# A nanobody against a DUF4258 domain

Our target is a DUF4258 domain-containing protein from Cyanophyceae.

Target sequence: MTQHLSDYQNRSIRLSKERLAHILEHPEMVELASQIAKVLQEPQVVRQSSSDRRVQLYYCYYEQSMVGAKWLCVVVKHLPDDALIITAYLTDKIKQGVDLWQNQ

Starting nanobody, numbered sequentially along the chain: QVQLQESGGGLVQPGGSLRLSCIASGRINDDFYVGWFRQVPGKERTFVSGIFLENGKTYYVNSVKGRFTISRDRAKNTVYLQMNSLKPEDTAVYYCAALDLSTLAEYWGQGTQVTVSS

This is the structural model for those sequences.
Amino acid sequence: MTQHLSDYQNRSIRLSKERLAHILEHPEMVELASQIAKVLQEPQVVRQSSSDRRVQLYYCYYEQSMVGAKWLCVVVKHLPDDALIITAYLTDKIKQGVDLWQNQ
Amino acid sequence: QVQLQESGGGLVQPGGSLRLSCIASGRINDDFYVGWFRQVPGKERTFVSGIFLENGKTYYVNSVKGRFTISRDRAKNTVYLQMNSLKPEDTAVYYCAALDLSTLAEYWGQGTQVTVSS
Repeated sequence: MTQHLSDYQNRSIRLSKERLAHILEHPEMVELASQIAKVLQEPQVVRQSSSDRRVQLYYCYYEQSMVGAKWLCVVVKHLPDDALIITAYLTDKIKQGVDLWQNQ
Repeated sequence: QVQLQESGGGLVQPGGSLRLSCIASGRINDDFYVGWFRQVPGKERTFVSGIFLENGKTYYVNSVKGRFTISRDRAKNTVYLQMNSLKPEDTAVYYCAALDLSTLAEYWGQGTQVTVSS
């Protein structure tokens, strides 16, 4: 089963069971799975990956996780007729790249 | 709405076995992922095992492979963690968690204590 989520530009983003299983191997992501949709819909920062221009990194800062305050990064690959979540994880730093969106 | 209750924890000697149960009080169907996690006081909660209910695919952290088995009983709306060859380092509070894959709603149990000591 594949779930479809919307991003801040109303693009449809797919999340497959295989990708979700990988994400959920980290227990902090079980707690934060519901936040993936919010990060896509209301990101604080969206950056284009410098290593693959089809990849965009959606970030929100999340102050209350089981590992403390971290950025939640949702990694999305955009294709001509499709978009899919590759992975999601918590990190201390947002990656460098071309800013596509910034919301304070 | 789903509520989860763990049971089956207790005190056991090294080398012993326990079976944990995670019983759901609401609808759990094939669109759910269920996982077991454990936490030692003062440390982060860590992944132990998980199962996708649609296809029965299972996952284990390396330290429990071959000793722990996750399974489900559809009729009883229950997921089990069979823990064999228990070691003192398996001592922790064990939590089950369920994730509705259609909504990403998450549910956690209250935890059950497992103590492995001589």

Every structure and binding change here is computed by a model, not measured.

## The CDR3 loop

We begin with T103H, and this variant is predicted to bind about as well as the parent sequence, our best design so far. Neither threonine nor histidine makes a lasting contact with the target from this CDR3 position, so the ring seems to have little to work with. We keep T103.

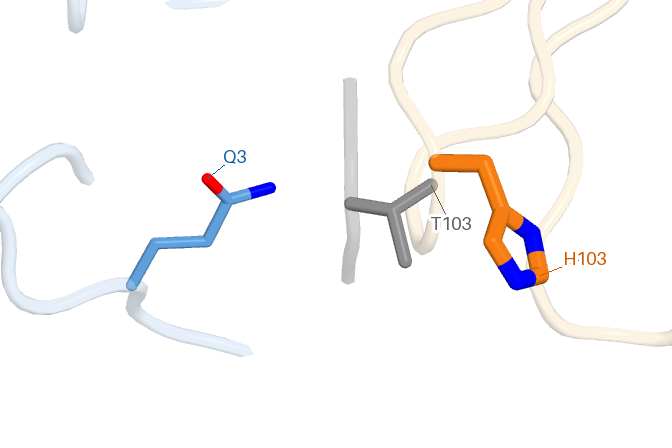
The T103H mutation near target Q3, with the old side chain gray, the new one orange and target residues blue. Here and below, any dashes link polar atoms that lie close in one sampled model; the description keeps to bonds found in a majority of the models.

Now compare L101V with the parent sequence: the computed effect on binding is flat. The binder's L101, also in CDR3, rests against target L20. Valine is hydrophobic too, but shorter. The model cannot place this variant reliably, so we don't know whether that contact survives. Leucine stays.

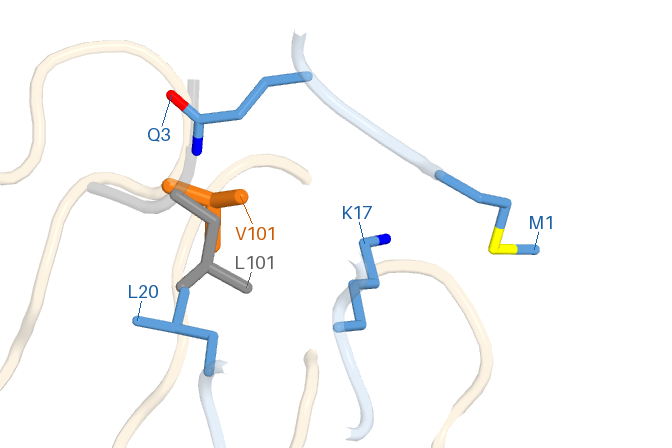
L101V beside target M1, Q3, K17 and L20.

## CDR2 and CDR1

With F52N, the predicted affinity seems much the same as before. In CDR2, the phenylalanine lies against target K17 and A21, whereas asparagine only grazes A21.

But notice what happens around it. Target K17 trades its salt bridge with binder E54 for one with D31. Binder Y33 picks up target V30, binder F37 moves from target P27 to M66, and binder Y59 loses target A21. These rearrangements may offset the missing ring. We keep F52.

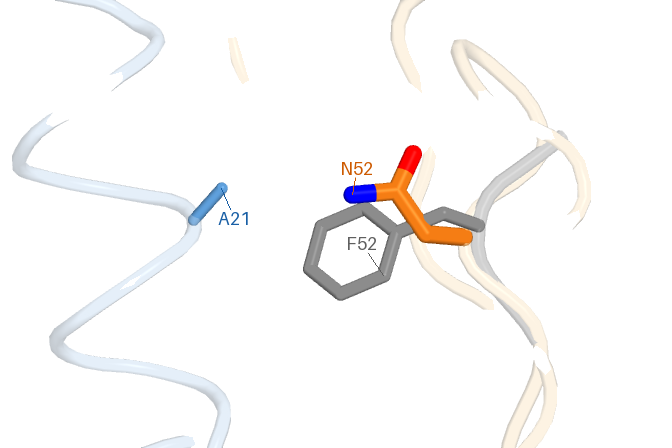
F52N near target A21, with the old binder laid onto the new pose.

Next is D31G, and the modelled interaction is essentially unaffected. This CDR1 aspartate touches target M1, and glycine removes the side chain altogether. The variant's placement is uncertain, but the result suggests that this contact contributes little. We leave D31 alone.

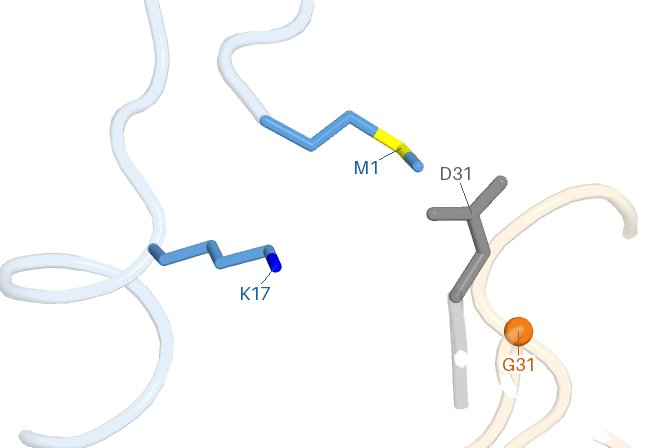
D31G with target M1 and K17.

The N29D variant is likewise expected to bind no differently from the parent sequence. Binder N29, in CDR1, has no regular partner on the target, which may be why a negative charge matters so little here. No dependable pose emerges, and we retain asparagine.

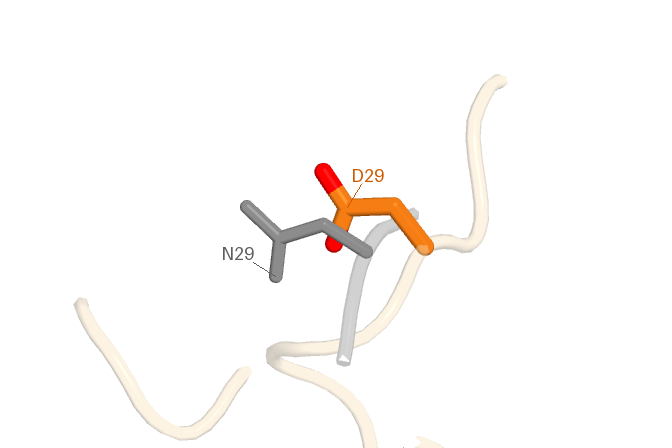
N29D, with no target residue close enough to be drawn.

## Facing the target's helices

Take L104D against the parent sequence: the computed outcome is negative for binding. The CDR3 leucine nestles against target A33. Aspartate is shorter and charged, and holding a carboxylate against a nonpolar surface means giving up water for little return. That is a plausible cost, although we have no trustworthy pose to check it against. L104 stays.

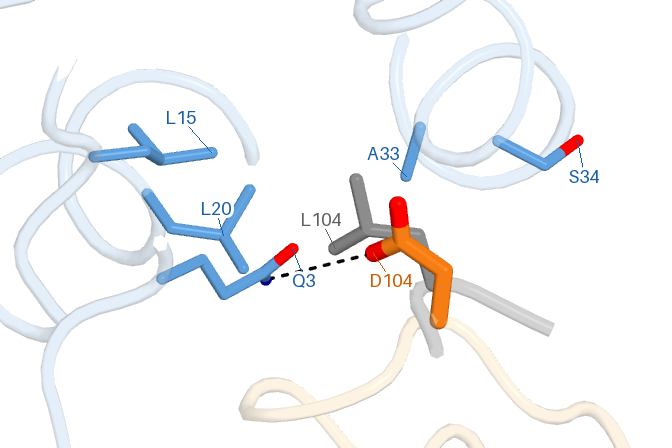
L104D among target Q3, L15, L20, A33 and S34.

For Y33V, the predicted affinity is lower than that of the parent sequence. Binder Y33, in CDR1, leans on target L24, an aromatic ring against a hydrophobic side chain. The valine complex is poorly defined, but we can infer that being nonpolar may not be enough without the ring's reach and breadth. We keep tyrosine.

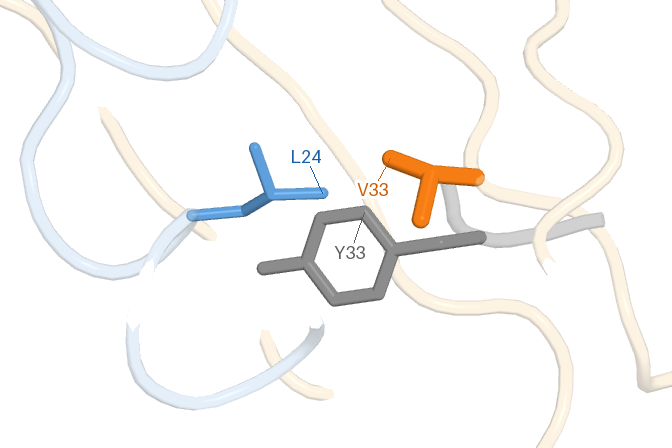
Y33V opposite target L24.

When we try Y59W, the modelled interaction neither benefits nor suffers. This CDR2 tyrosine sits against target A21. Tryptophan preserves an aromatic face and enlarges it, yet we see no advantage, and the pose is too uncertain to tell us where the larger ring goes. Y59 remains.

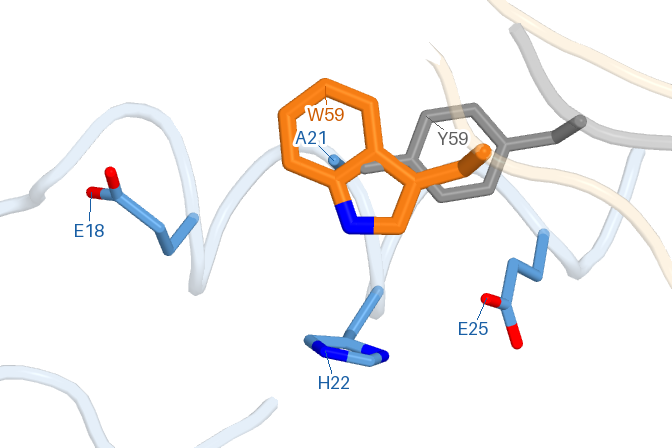
Y59W alongside target E18, A21, H22 and E25.

The Y33A variant is predicted to be a weaker binder than the parent sequence. Where the tyrosine meets target L24, alanine offers only a methyl group. Again the model settles on no clear arrangement. Taken with valine, though, this suggests that small side chains leave L24 poorly covered, so we hold on to Y33.

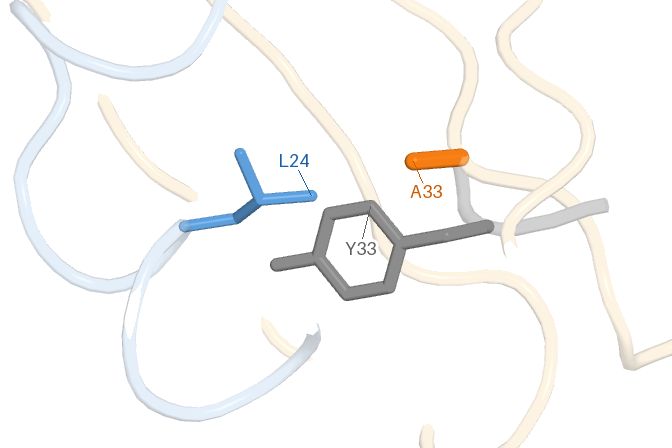
Y33A opposite target L24.

Set T103S against the parent sequence, and computed binding is level. Serine keeps the hydroxyl and drops a methyl group, and like threonine it finds no consistent target contact. With both a larger and a smaller replacement tolerated, this CDR3 position looks permissive. We stay with threonine.

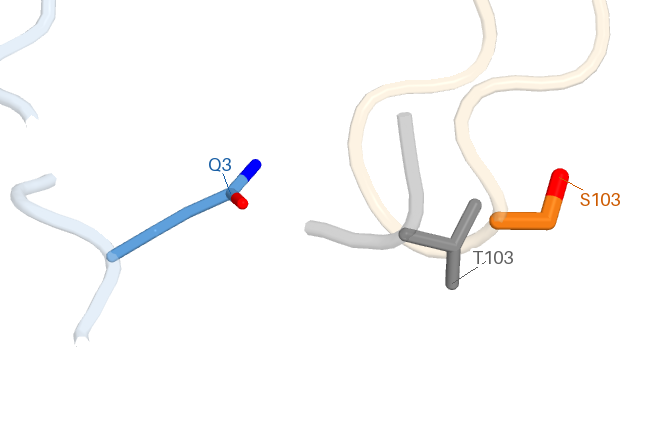
T103S near target Q3.

## Around target K17

With F52G, the predicted affinity falls below that of the parent sequence. Glycine removes the ring that covers target K17 and A21, and it makes the CDR2 backbone more flexible. Either could matter, and there is no reliable pose to decide between them. Remember that asparagine is tolerated here, so losing the ring cannot be the whole explanation. We keep F52.

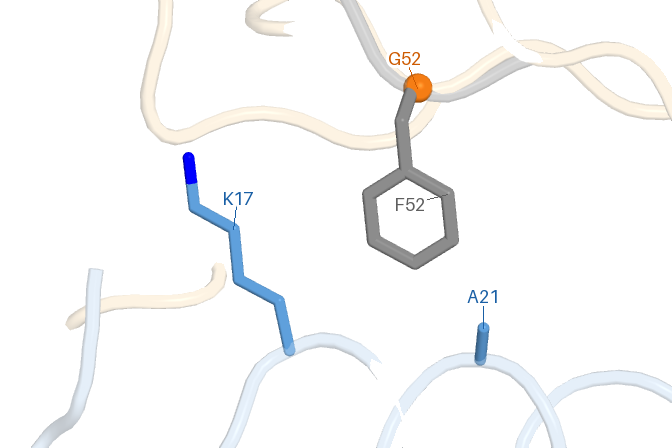
F52G with target K17 and A21, the variant laid onto the earlier design's pose.

With F52R, the modelled interaction also suffers. Here we replace the neutral ring lying on target K17 and A21 with a long, positively charged side chain. Repulsion from that lysine is a reasonable guess, and it would not apply to neutral asparagine. The variant cannot be positioned with confidence, so it remains a guess. Phenylalanine stays.

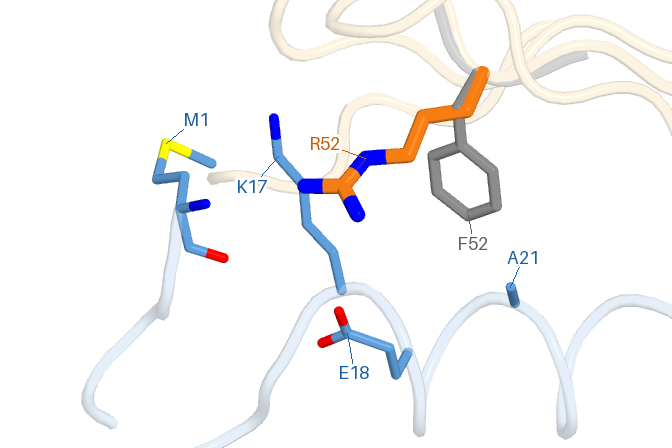
F52R with target M1, K17, E18 and A21, the variant laid onto the earlier design's pose.

The L101Y variant is predicted to be a far stronger binder than the parent sequence. Leucine at this CDR3 position touches only target L20. Tyrosine keeps that contact, spreads across target Q3, S16 and K17, and hydrogen bonds to the backbone of Q3 and L15, both in strands. Elsewhere, binder Y33 gains target A21, while binder L99 lets go of target A33.

Why might this help so much? A large ring apparently fills a space that leucine and valine leave open, linking the target's strands to its neighboring helix, and the hydroxyl finds polar partners there. We carry L101Y forward as the new parent sequence.

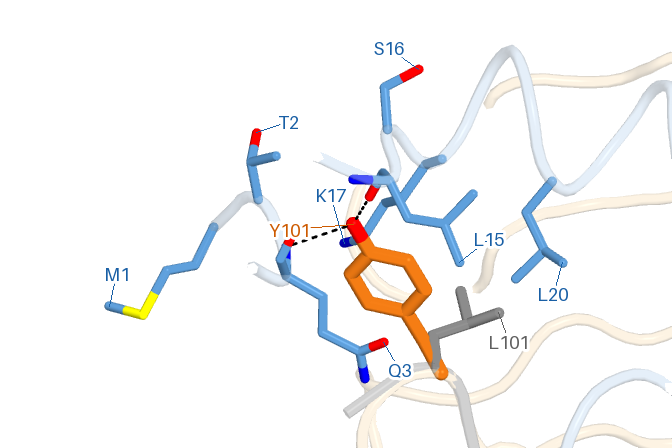
L101Y among target M1, T2, Q3, L15, S16, K17 and L20.

Now compare F52Y with that parent sequence: the computed outcome is positive for binding. The phenylalanine at this point contacts target K17, L20 and A21. Tyrosine stays against K17 and adds a hydrogen bond to its backbone, although the L20 and A21 contacts drop out of this model, as does a backbone hydrogen bond from binder S102 to target Q3.

The hydroxyl is the only chemical difference, so its new bond is the likely source of the gain. Unlike glycine, arginine or asparagine, tyrosine offers a neutral ring and a hydrogen-bonding group together. F52Y joins L101Y in the parent sequence.

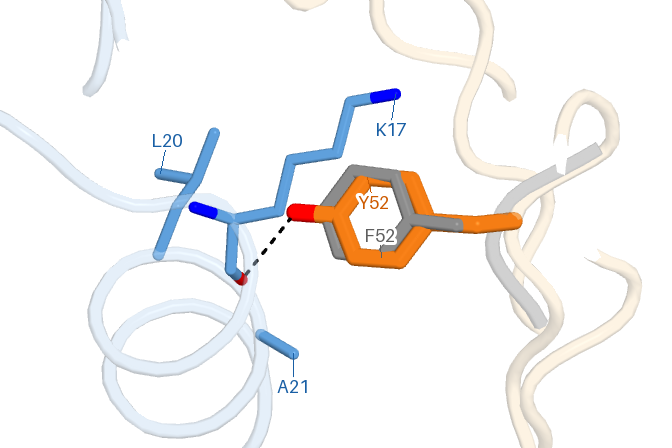
F52Y beside target K17, L20 and A21.

## CDR3 along the target surface

For E106S, the predicted affinity is higher than that of the parent sequence. The CDR3 glutamate lies against target V30 and E31, which puts one acid beside another. Serine keeps the V30 contact and hydrogen bonds to that residue's backbone. Meanwhile, the binder's framework W108 reaches target E31, and binder S102 recovers its backbone bond to target Q3.

The gain could come from the new bonds, or from taking a bulky negative side chain away from E31. This step alone cannot separate them. We carry E106S forward.

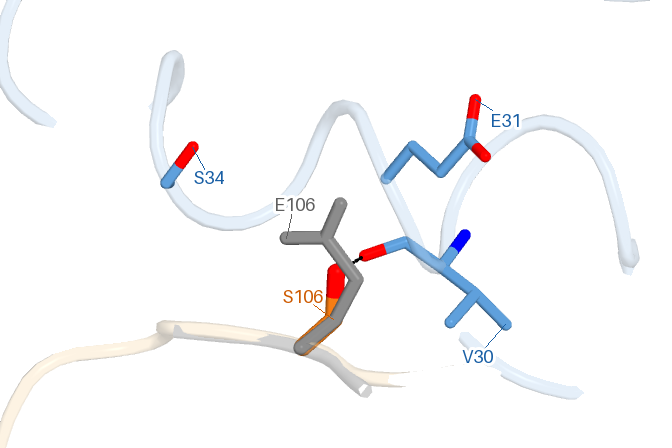
E106S with target V30, E31 and S34.

Go on to S106G, and the modelled interaction is about unchanged. Glycine gives up the serine's hydrogen bond and only brushes target V30. In exchange, binder A97 meets V30, and binder L99 and L104 both meet target L20.

So the serine hydroxyl seems dispensable. What serine and glycine share is that they are small and uncharged, which points to removal of the glutamate as the main benefit. We keep S106.

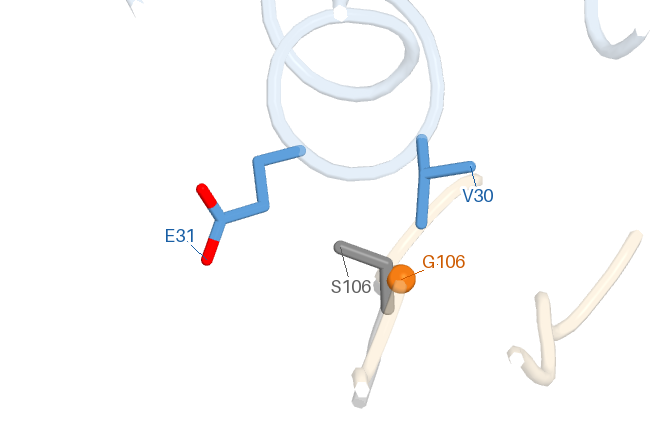
S106G beside target V30 and E31.

The Y101W variant is predicted to bind about as strongly as the parent sequence. Tryptophan loses the tyrosine side chain's hydrogen bonds to the backbone of target Q3 and L15, though the residue's own backbone still bonds to Q3. Its larger ring covers Q3, S16, K17 and L20 and extends to M1, T2 and L15. Nearby, binder S102 loses its bond to target Q3, and binder L104 loses target L15.

Broader packing seems to make up for those losses, suggesting that a large aromatic ring is the shared ingredient. Y101 stays.

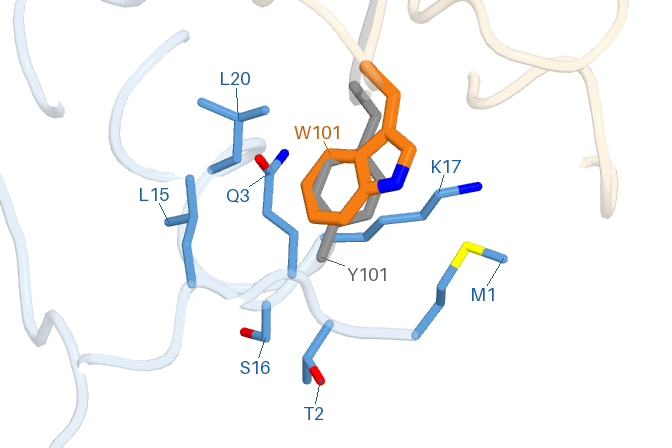
Y101W among target M1, T2, Q3, L15, S16, K17 and L20.

Put S102N against the parent sequence, and the computed effect is neutral. Both serine and asparagine hydrogen bond to target Q3 through the binder's backbone. That bond doesn't use the side chain, which probably explains why the swap matters so little. We retain S102.

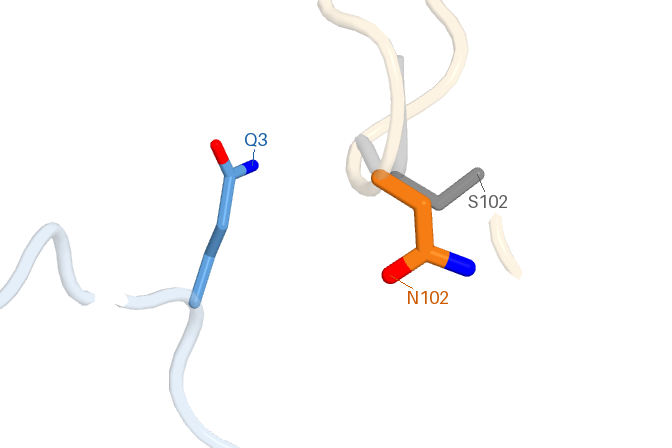
S102N next to target Q3.

## The whole interface

Our best design is therefore F52Y/L101Y/E106S. It is predicted to bind far better than the starting nanobody, and its interface is modelled with confidence.

Final sequence: QVQLQESGGGLVQPGGSLRLSCIASGRINDDFYVGWFRQVPGKERTFVSGIYLENGKTYYVNSVKGRFTISRDRAKNTVYLQMNSLKPEDTAVYYCAALDYSTLASYWGQGTQVTVSS

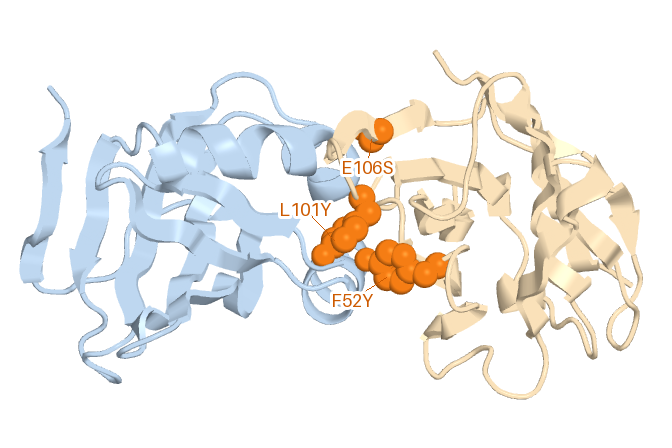
The whole final complex, with the target pale blue, the binder pale orange and the side chains that differ from the start as orange spheres.

So what does this target want? Above all, the predictions favor a large aromatic residue at binder position 101, against target Q3, S16, K17 and L20. Tyrosine brings hydrogen bonds, and tryptophan does about as well with broader packing. At binder position 52 they favor tyrosine, which bonds to the backbone of target K17 and, in the final model, also touches A21. At binder position 106, beside target V30 and E31, they favor something small and uncharged.

They also favor keeping binder Y33 over target A21 and L24, and hydrophobic L104 against target L15, A33 and S34. Binder E54 pairs with target K17, L99 meets target L24, and framework residues F37, R45, F47 and W108 cover target E25, P27, V30, E31 and M66 between them, though none of these binder positions is tested here. Binder positions 29, 31, 59, 102 and 103 tolerate the replacements tried, with no predicted gain.

What the predictions advise against is shrinking the binder's Y33 to valine or alanine, putting glycine or arginine at 52, and placing an acidic side chain at 104 or 106.